# Tuning a minibinder against the sulfur carrier protein ThiS

The target, ThiS from Bacteroidota: MHVIVNQQAMELPDSASVPDLLSALQINSIKGIALAVNDQIVRREHWNDFRFSSNDNILIIKATQGG

The starting binder, a minibinder of 94 residues: MSDIEEFTELFLKELSPKQRKIFEYAIDNGHSKRAEKFILQFIKYMKSNLNDKKKLKKKGFNLSPKEYSKLNKKKFKKHVKEFKKLLKEFAKEQ

Structure prediction before any mutation:
């Protein structure tokens, strides 16, 4: 399915989870990472149960030092 | 680096180390609607910058996030000031 992550188009497996997204982005640490889907926060406690839908607009915010 | 990542980095540079730690704490440990609203307000600031930059690009002005932030220094500083106030209020209630 097609999604948009930080303004860039990306392909995910159908019904991909948040861990699936993070793995695809090669993100190894969740420290300081916030996730918003279609302008709504997905709380970290829901990351294992949340499933993406086609054409979701996904914003990943990293509040740690950027490099 | 995406534009949202670059705007975020510029914004975080305006915060003290203590203020950055408060923001990181809210993201990592926030379980309330208040923490969620705080994070959403940050996202609203970033999206405002993204949308304005996109409009300028359509008019032929292809600015970097750094160049855009300098051009709109007053708006950028206003958002930083408002966010610092939100950080302070969030920290008082922890």
């Amino acid at each position: 399915m097609h999604v948009i992550v930080n303004q860039q188009a990306m392909e995910l497996p159908d019904s991909a989870s948040v861990p699936d997204l993070l793995s695809a982005l090669q993100i190894n640490s969740i420290k300081g990472i916030a996730l918003a889907v279609n302008d709504q926060i997905v709380r970290r406690e829901h990351w294992n149960d949340f499933r993406f839908s086609s054409n979701d607009n996904i914003l990943i915010i990293k509040a740690t030092q950027g490099g | 680096m995406s534009d949202i990542e670059e705007f975020t980095e510029l914004f975080l540079k305006e915060l003290s180390p203590k203020q950055r730690k408060i923001f990181e704490y809210a993201i990592d440990n926030g379980h309330s609607k208040r923490a969620e609203k705080f994070i959403l307000q940050f996202i609203k600031y970033m999206k405002s910058n993204l949308n304005d930059k996109k409009k300028l690009k359509k008019k032929g002005f292809n600015l970097s996030p750094k160049e855009y932030s300098k051009l709109n220094k007053k708006k950028f500083k206003k958002h930083v000031k408002e966010f610092k106030k939100l950080l302070k209020e969030f920290a008082k209630e922890q």

The site centres on the target's strand residues Ala34, Leu59 and Ile61, with Ile41 and Ala63 in nearby loops. Around this nonpolar surface lie its charged Lys31, Asp39, Arg43, Arg44 and Glu45, and its polar Asn6 and Gln7. The binder meets the site mainly with its first three helices. All structures and changes in binding described here come from computer prediction, not from experiment.

Each design is made from, and compared with, the current lead, which at first is the starting binder. Substitutions are always in the binder.

## 1. E5L+E9K

E5L+E9K leaves predicted binding about the same. In helix 1, Glu5 only grazes the target's Asn6, whereas Leu5 lies against its Ile61. Glu9 brushes the target's Gly66, and Lys9 finds no lasting partner. Leucine suits a nonpolar neighbour, yet neither this contact nor a new hydrogen bond from the binder's Ser2 to the target's Asn6 yields a net gain.

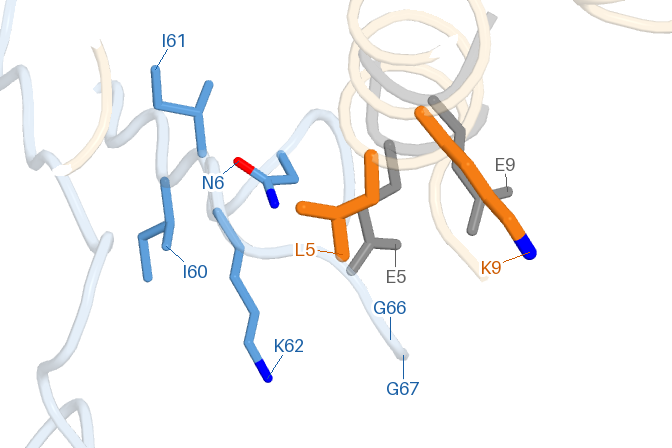
E5L+E9K near target Asn6, Ile61 and Gly66, with old side chains gray, new ones orange and target residues blue. The close-ups each come from a single predicted structure, whose polar contacts are dashed; only those that persist from model to model count as bonds in the text.

## 2. L40I+K47I

L40I+K47I ranks lower. Both positions are in helix 3, where Ile40 keeps leucine's contact with the target's Ile41. Lys47 forms a salt bridge with the target's Asp39 and rests on its Leu59. Ile47 touches both but cannot pair with the carboxylate. The lost bridge is a plausible cause, although the altered shape at position 40 may contribute.

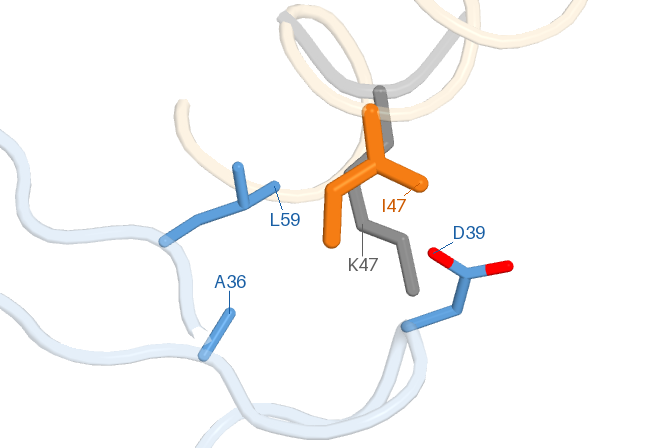
K47I beside target Ala36, Asp39 and Leu59, with the old binder overlaid on the new pose.

## 3. D28E+E36Q

D28E+E36Q is predicted to weaken binding. In helix 2, the longer Glu28 retains aspartate's hydrogen bond to the backbone of the target's Gly32 but loses the salt bridge to its Arg44. In helix 3, neutral Gln36 still touches the target's Arg43, but gives up glutamate's salt bridge there and its contact with Ile41. Either broken charge pair could explain the decline.

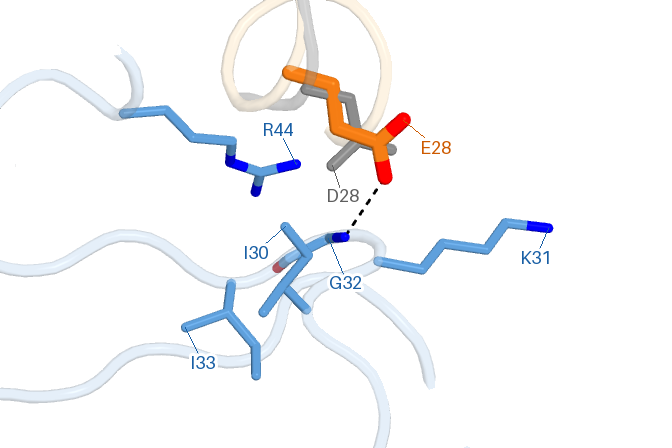
D28E with target Lys31, Gly32 and Arg44.

## 4. E24I+F42Y

With E24I+F42Y, predicted affinity is lower. Glu24, in helix 2, pairs with the target's Lys31 and touches its Thr64. Ile24 keeps both neighbours and adds Ala63 and Gln65, but has no charge to offer. Tyr42, in helix 3, meets the target's Ile61 as phenylalanine does, while bringing a hydroxyl toward a nonpolar surface. The cost cannot be assigned to either substitution.

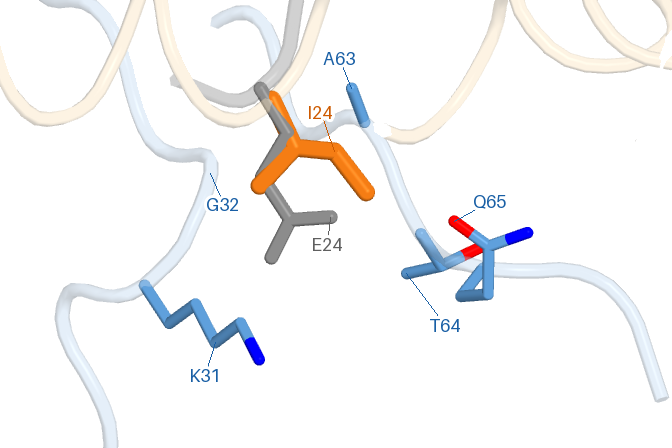
E24I among target Lys31, Ala63, Thr64 and Gln65.

## 5. E5L+K33W

E5L+K33W ranks level with the current lead. Leu5 again reaches the target's Ile61, and again the design gains nothing. In helix 3, Trp33 only skims the target's Arg43, as Lys33 does. Tryptophan can stack against arginine, but no close contact develops here.

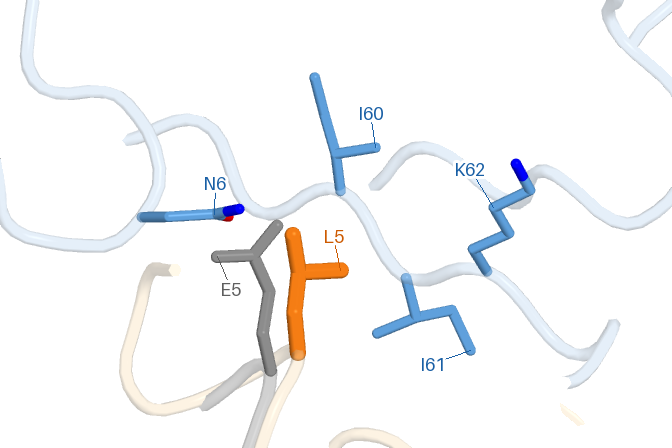
E5L near target Asn6 and Ile61.

## 6. F23V+S32K

F23V+S32K is predicted to destabilize the complex severely. Phe23, in helix 2, covers the target's Ala63, which the smaller valine scarcely reaches. In the following loop, Lys32 loses serine's light contact with the target's Arg43, and the neighbouring His31 loses its backbone hydrogen bond to that arginine. A gap over Ala63 and a positive charge near Arg43 are both reasonable suspects.

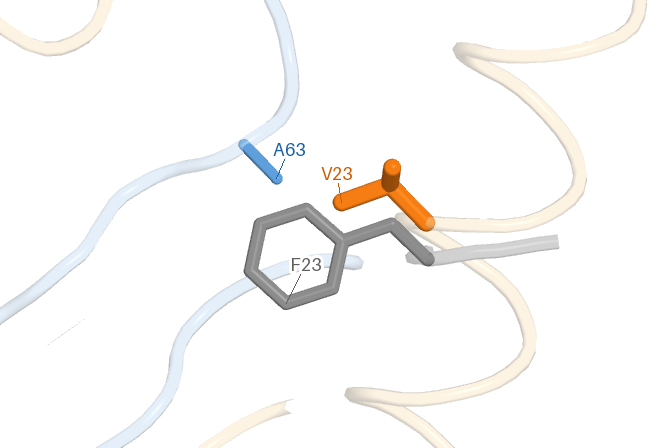
F23V opposite target Ala63.

## 7. D3H+L50Q

D3H+L50Q is less likely to bind, by the model. His3, in helix 1, remains as marginal to the target's Gln7 as aspartate is. In helix 3, Gln50 trades leucine's nonpolar contact with Gln7 for a hydrogen bond. Binder Ile39 gains target Ala34, while binder Ile4 and Lys47 lose target Ile61 and Leu59, respectively. An exposed hydrogen bond competes with water and may not repay lost packing.

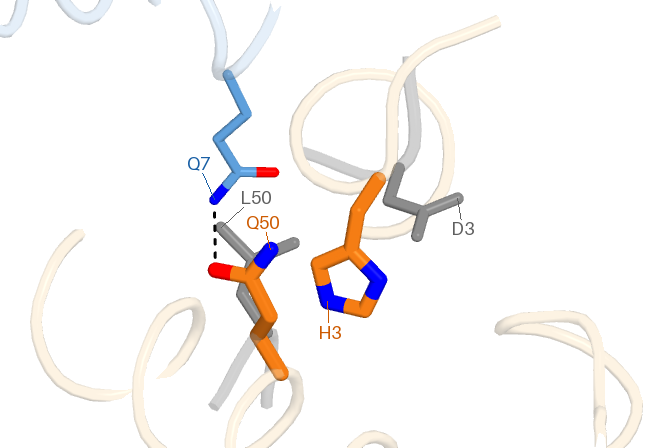
D3H+L50Q around target Gln7.

## 8. E36D+L50V

E36D+L50V ranks higher and becomes the current lead. Both substitutions shorten a helix 3 side chain while preserving its chemistry. Asp36 keeps the salt bridge with the target's Arg43 and the contact with its Ile41, and Val50 still sits against its Gln7. Shorter side chains may give up less freedom on binding, but the contacts do not explain the gain; the binder's Ile4 even loses touch with the target's Ile61.

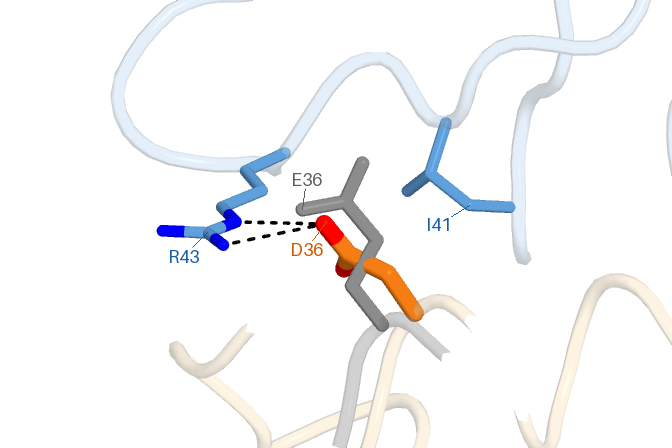
E36D beside target Ile41 and Arg43.

## 9. H31K+L56A

H31K+L56A makes no clear difference to predicted affinity. In the current lead, the loop residue His31 only brushes the target's Arg43 and Glu45, whereas Lys31 makes a backbone hydrogen bond to Arg43. Position 56, in helix 3, has no stable contact with the target as either leucine or alanine. Neither substitution is carried forward.

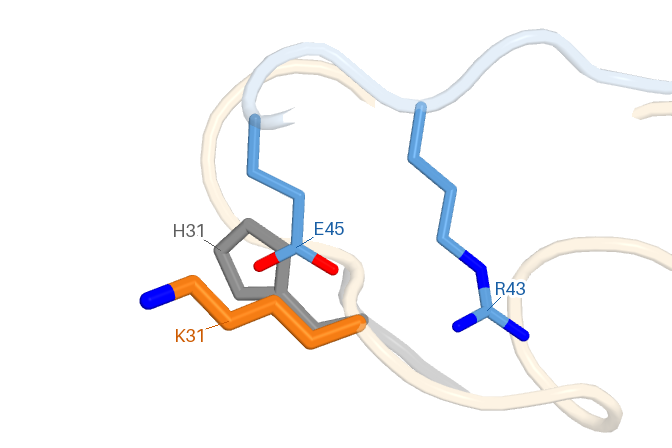
H31K near target Arg43 and Glu45.

## 10. E24F+V50A

The ranking holds steady with E24F+V50A. Phe24 abandons glutamate's salt bridge to the target's Lys31 and lies along its Ala63, Thr64 and Gln65. Ala50 largely withdraws from the target's Gln7, which instead forms hydrogen bonds with the binder's Asn51 and Lys54. Binder Ile43 also gains target Leu59. The bridge at position 24 thus appears dispensable, at least when other contacts compensate.

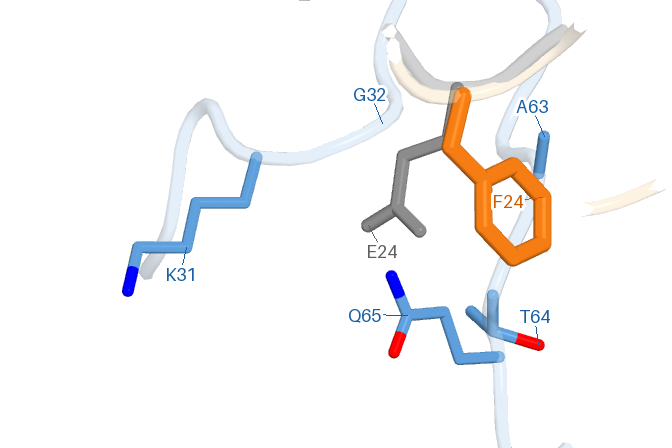
E24F with target Lys31, Ala63, Thr64 and Gln65.

## 11. L40K+I43Y

L40K+I43Y ranks far lower. Lys40 still touches the target's Ile41, but places a charge beside that nonpolar residue, and the binder's Asp36 loses its own contact with it. In helix 3, Ile43 rests on the target's Ile61. Tyr43 spreads further, over Ala36, Asp39 and Leu59, and hydrogen bonds to Asp39. More contact need not mean a better fit: the ring may crowd the site, or the lysine may be costly to shield from water.

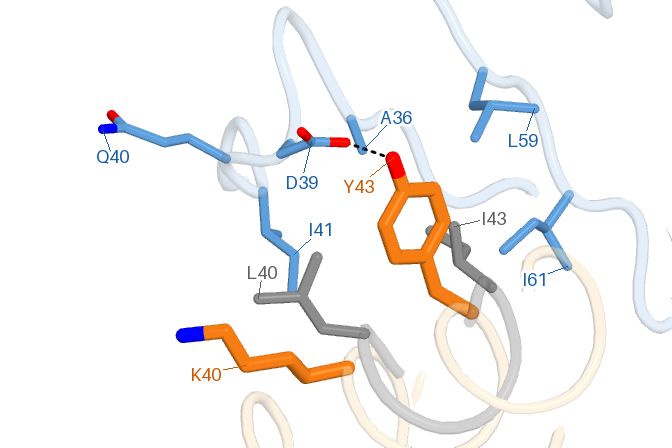
L40K+I43Y with target Ala36, Asp39, Ile41, Leu59 and Ile61.

## 12. L12V+F42M

Predicted binding is essentially unchanged by L12V+F42M. Val12, in helix 1, keeps leucine's contact with the target's Ala63 and adds Gln65, while Met42 retains little of phenylalanine's contact with its Ile61. The binder's Ser2 and Glu5 gain hydrogen bonds to the target's Asn6, as its Lys47 and Val50 lose target Leu59 and Gln7. These gains and losses may cancel.

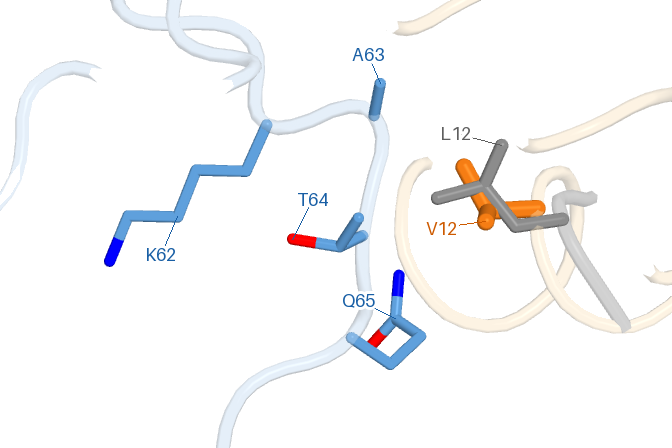
L12V near target Ala63 and Gln65.

## 13. S2T+K21Q+I27R

S2T+K21Q+I27R is predicted to weaken binding greatly. Near the N terminus, Thr2 loses serine's contact with the target's Gln8. In helix 2, Gln21 removes a positive charge close to the target's Lys31, which should be harmless. Ile27 nestles against the target's Gly32, Ile33 and Ala34; Arg27 hydrogen bonds to the Gly32 backbone but loses Ile33.

Nearby, binder Phe23 leaves target Ala63, and binder Glu24 and Asp28 no longer lie against target Lys31. A long, charged side chain in a nonpolar seat is the likeliest cause, though it is not tested alone.

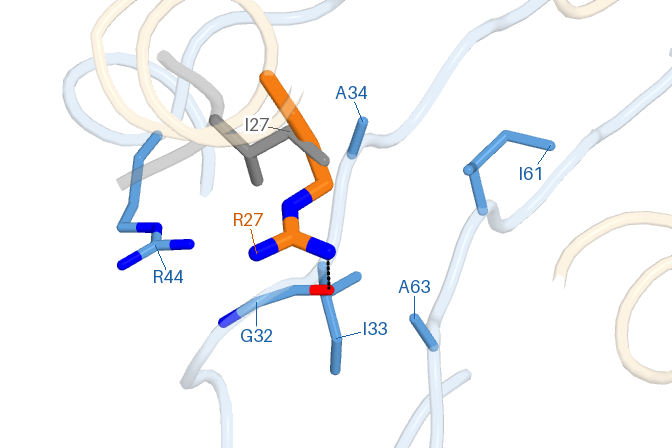
I27R against target Gly32, Ile33 and Ala34.

## 14. H31K+S69V

H31K+S69V is predicted to stabilize the complex, and it becomes the current lead. Lys31 again replaces histidine's glancing contacts with a backbone hydrogen bond to the target's Arg43, and binder Glu24 shifts from target Lys31 toward Ala63. Position 69, in helix 4, has no lasting target contact before or after. Since H31K brings no gain in design 9, the accompanying substitution seems to matter, perhaps through the binder's fold.

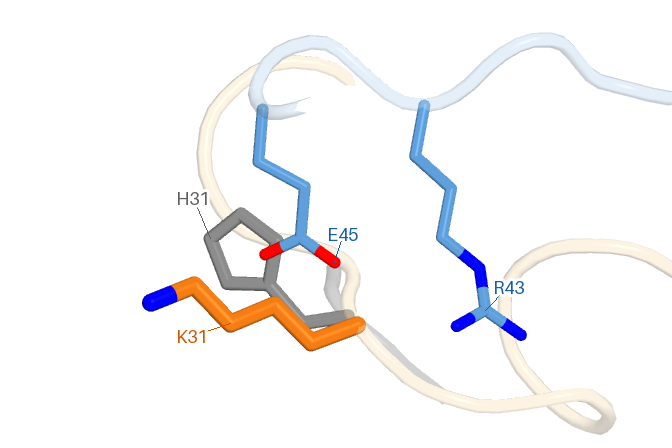
H31K with target Arg43 and Glu45.

## 15. K13Y+G30E

K13Y+G30E lowers predicted affinity. Position 13, in helix 1, makes no stable target contact with either side chain. In the loop, Gly30 only grazes the target's Arg43, whereas Glu30 hydrogen bonds to the backbone of its Arg44. However, the binder's Lys31 loses its backbone bond to Arg43, even as its Ser2 gains a hold on target Asn6. Glycine may allow a loop shape that glutamate disfavors.

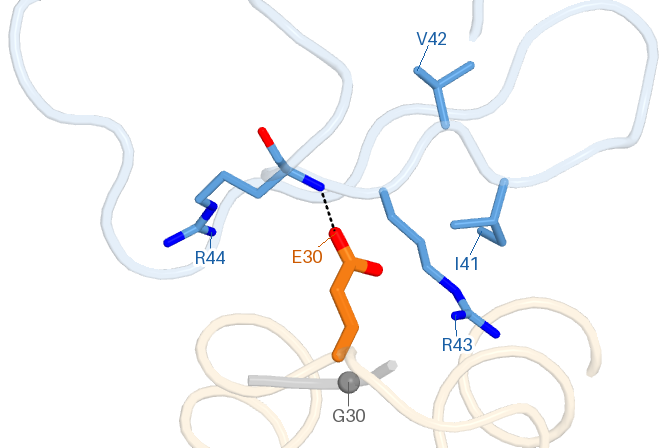
G30E near target Arg43 and Arg44.

## 16. A35S+F38V+K55E

A35S+F38V+K55E is more likely to bind, by the model, and becomes the current lead. All three positions lie in helix 3, and none contacts the target steadily, before or after. The substitutions may adjust how the helix sits within the binder, or alter its overall charge, but the contacts do not account for the gain.

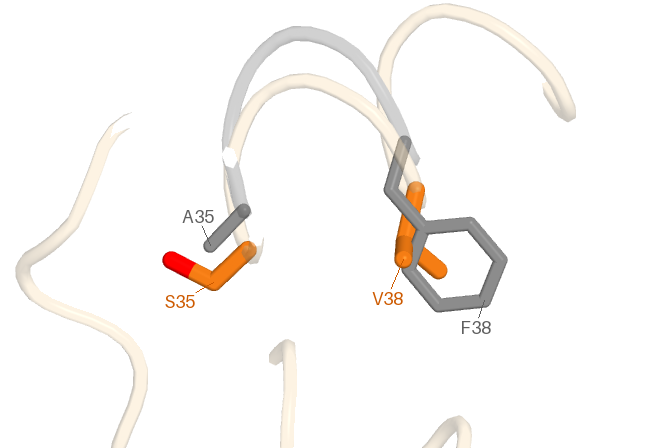
A35S+F38V, with no target residue near enough to be drawn.

## The final design

Design 16 is the best overall and ranks far higher than the starting binder, with a confidently predicted interface. It carries E36D+L50V, H31K+S69V and A35S+F38V+K55E. In its structure, the backbones of binder Lys31 and Ser32 both hydrogen bond to target Arg43, and Lys31 also forms a salt bridge with target Glu45.

Final sequence: MSDIEEFTELFLKELSPKQRKIFEYAIDNGKSKRSDKVILQFIKYMKSNVNDKKELKKKGFNLSPKEYVKLNKKKFKKHVKEFKKLLKEFAKEQ

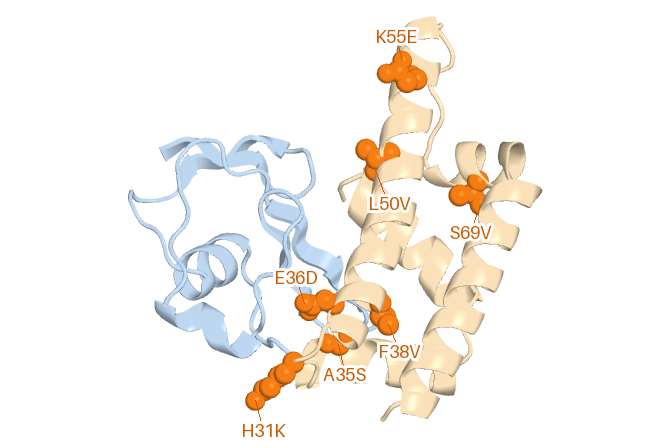
The final complex, with the target pale blue, the binder pale orange and the side chains that differ from the start as orange spheres.

## What this target wants from a binder

Because the substitutions come in groups, the preferences at single positions are inferences. The predictions favor a nonpolar centre: binder Phe23 over target Ala63, Ile27 against Gly32 to Ala34, Ile39 and Leu40 on Ile41, and Ile43 on Ile61. Binder Ile4, Leu12 and Phe42 extend this surface, and the last two tolerate a joint change to valine and methionine.

Around the centre, the predictions favor complementary charges: binder Asp28 for target Arg44, Asp36 for Arg43, Lys47 for Asp39 and, more tentatively, Lys31 for Glu45. They also favor keeping Gly30 and Ser32 in the loop that holds Arg43, and a compact nonpolar residue such as Val50 beside Gln7. Position 24 need not be charged.

The changes to avoid are those seen in the lowest-ranking designs: a charge at position 27 or 40, a smaller side chain at 23, a bulkier one at 43, or lysine at 32. Designs that break the salt bridges at 28, 36 or 47 also rank lower. Added contacts alone are a poor guide, since the predicted gains here come with conservative changes at the interface and with substitutions away from it.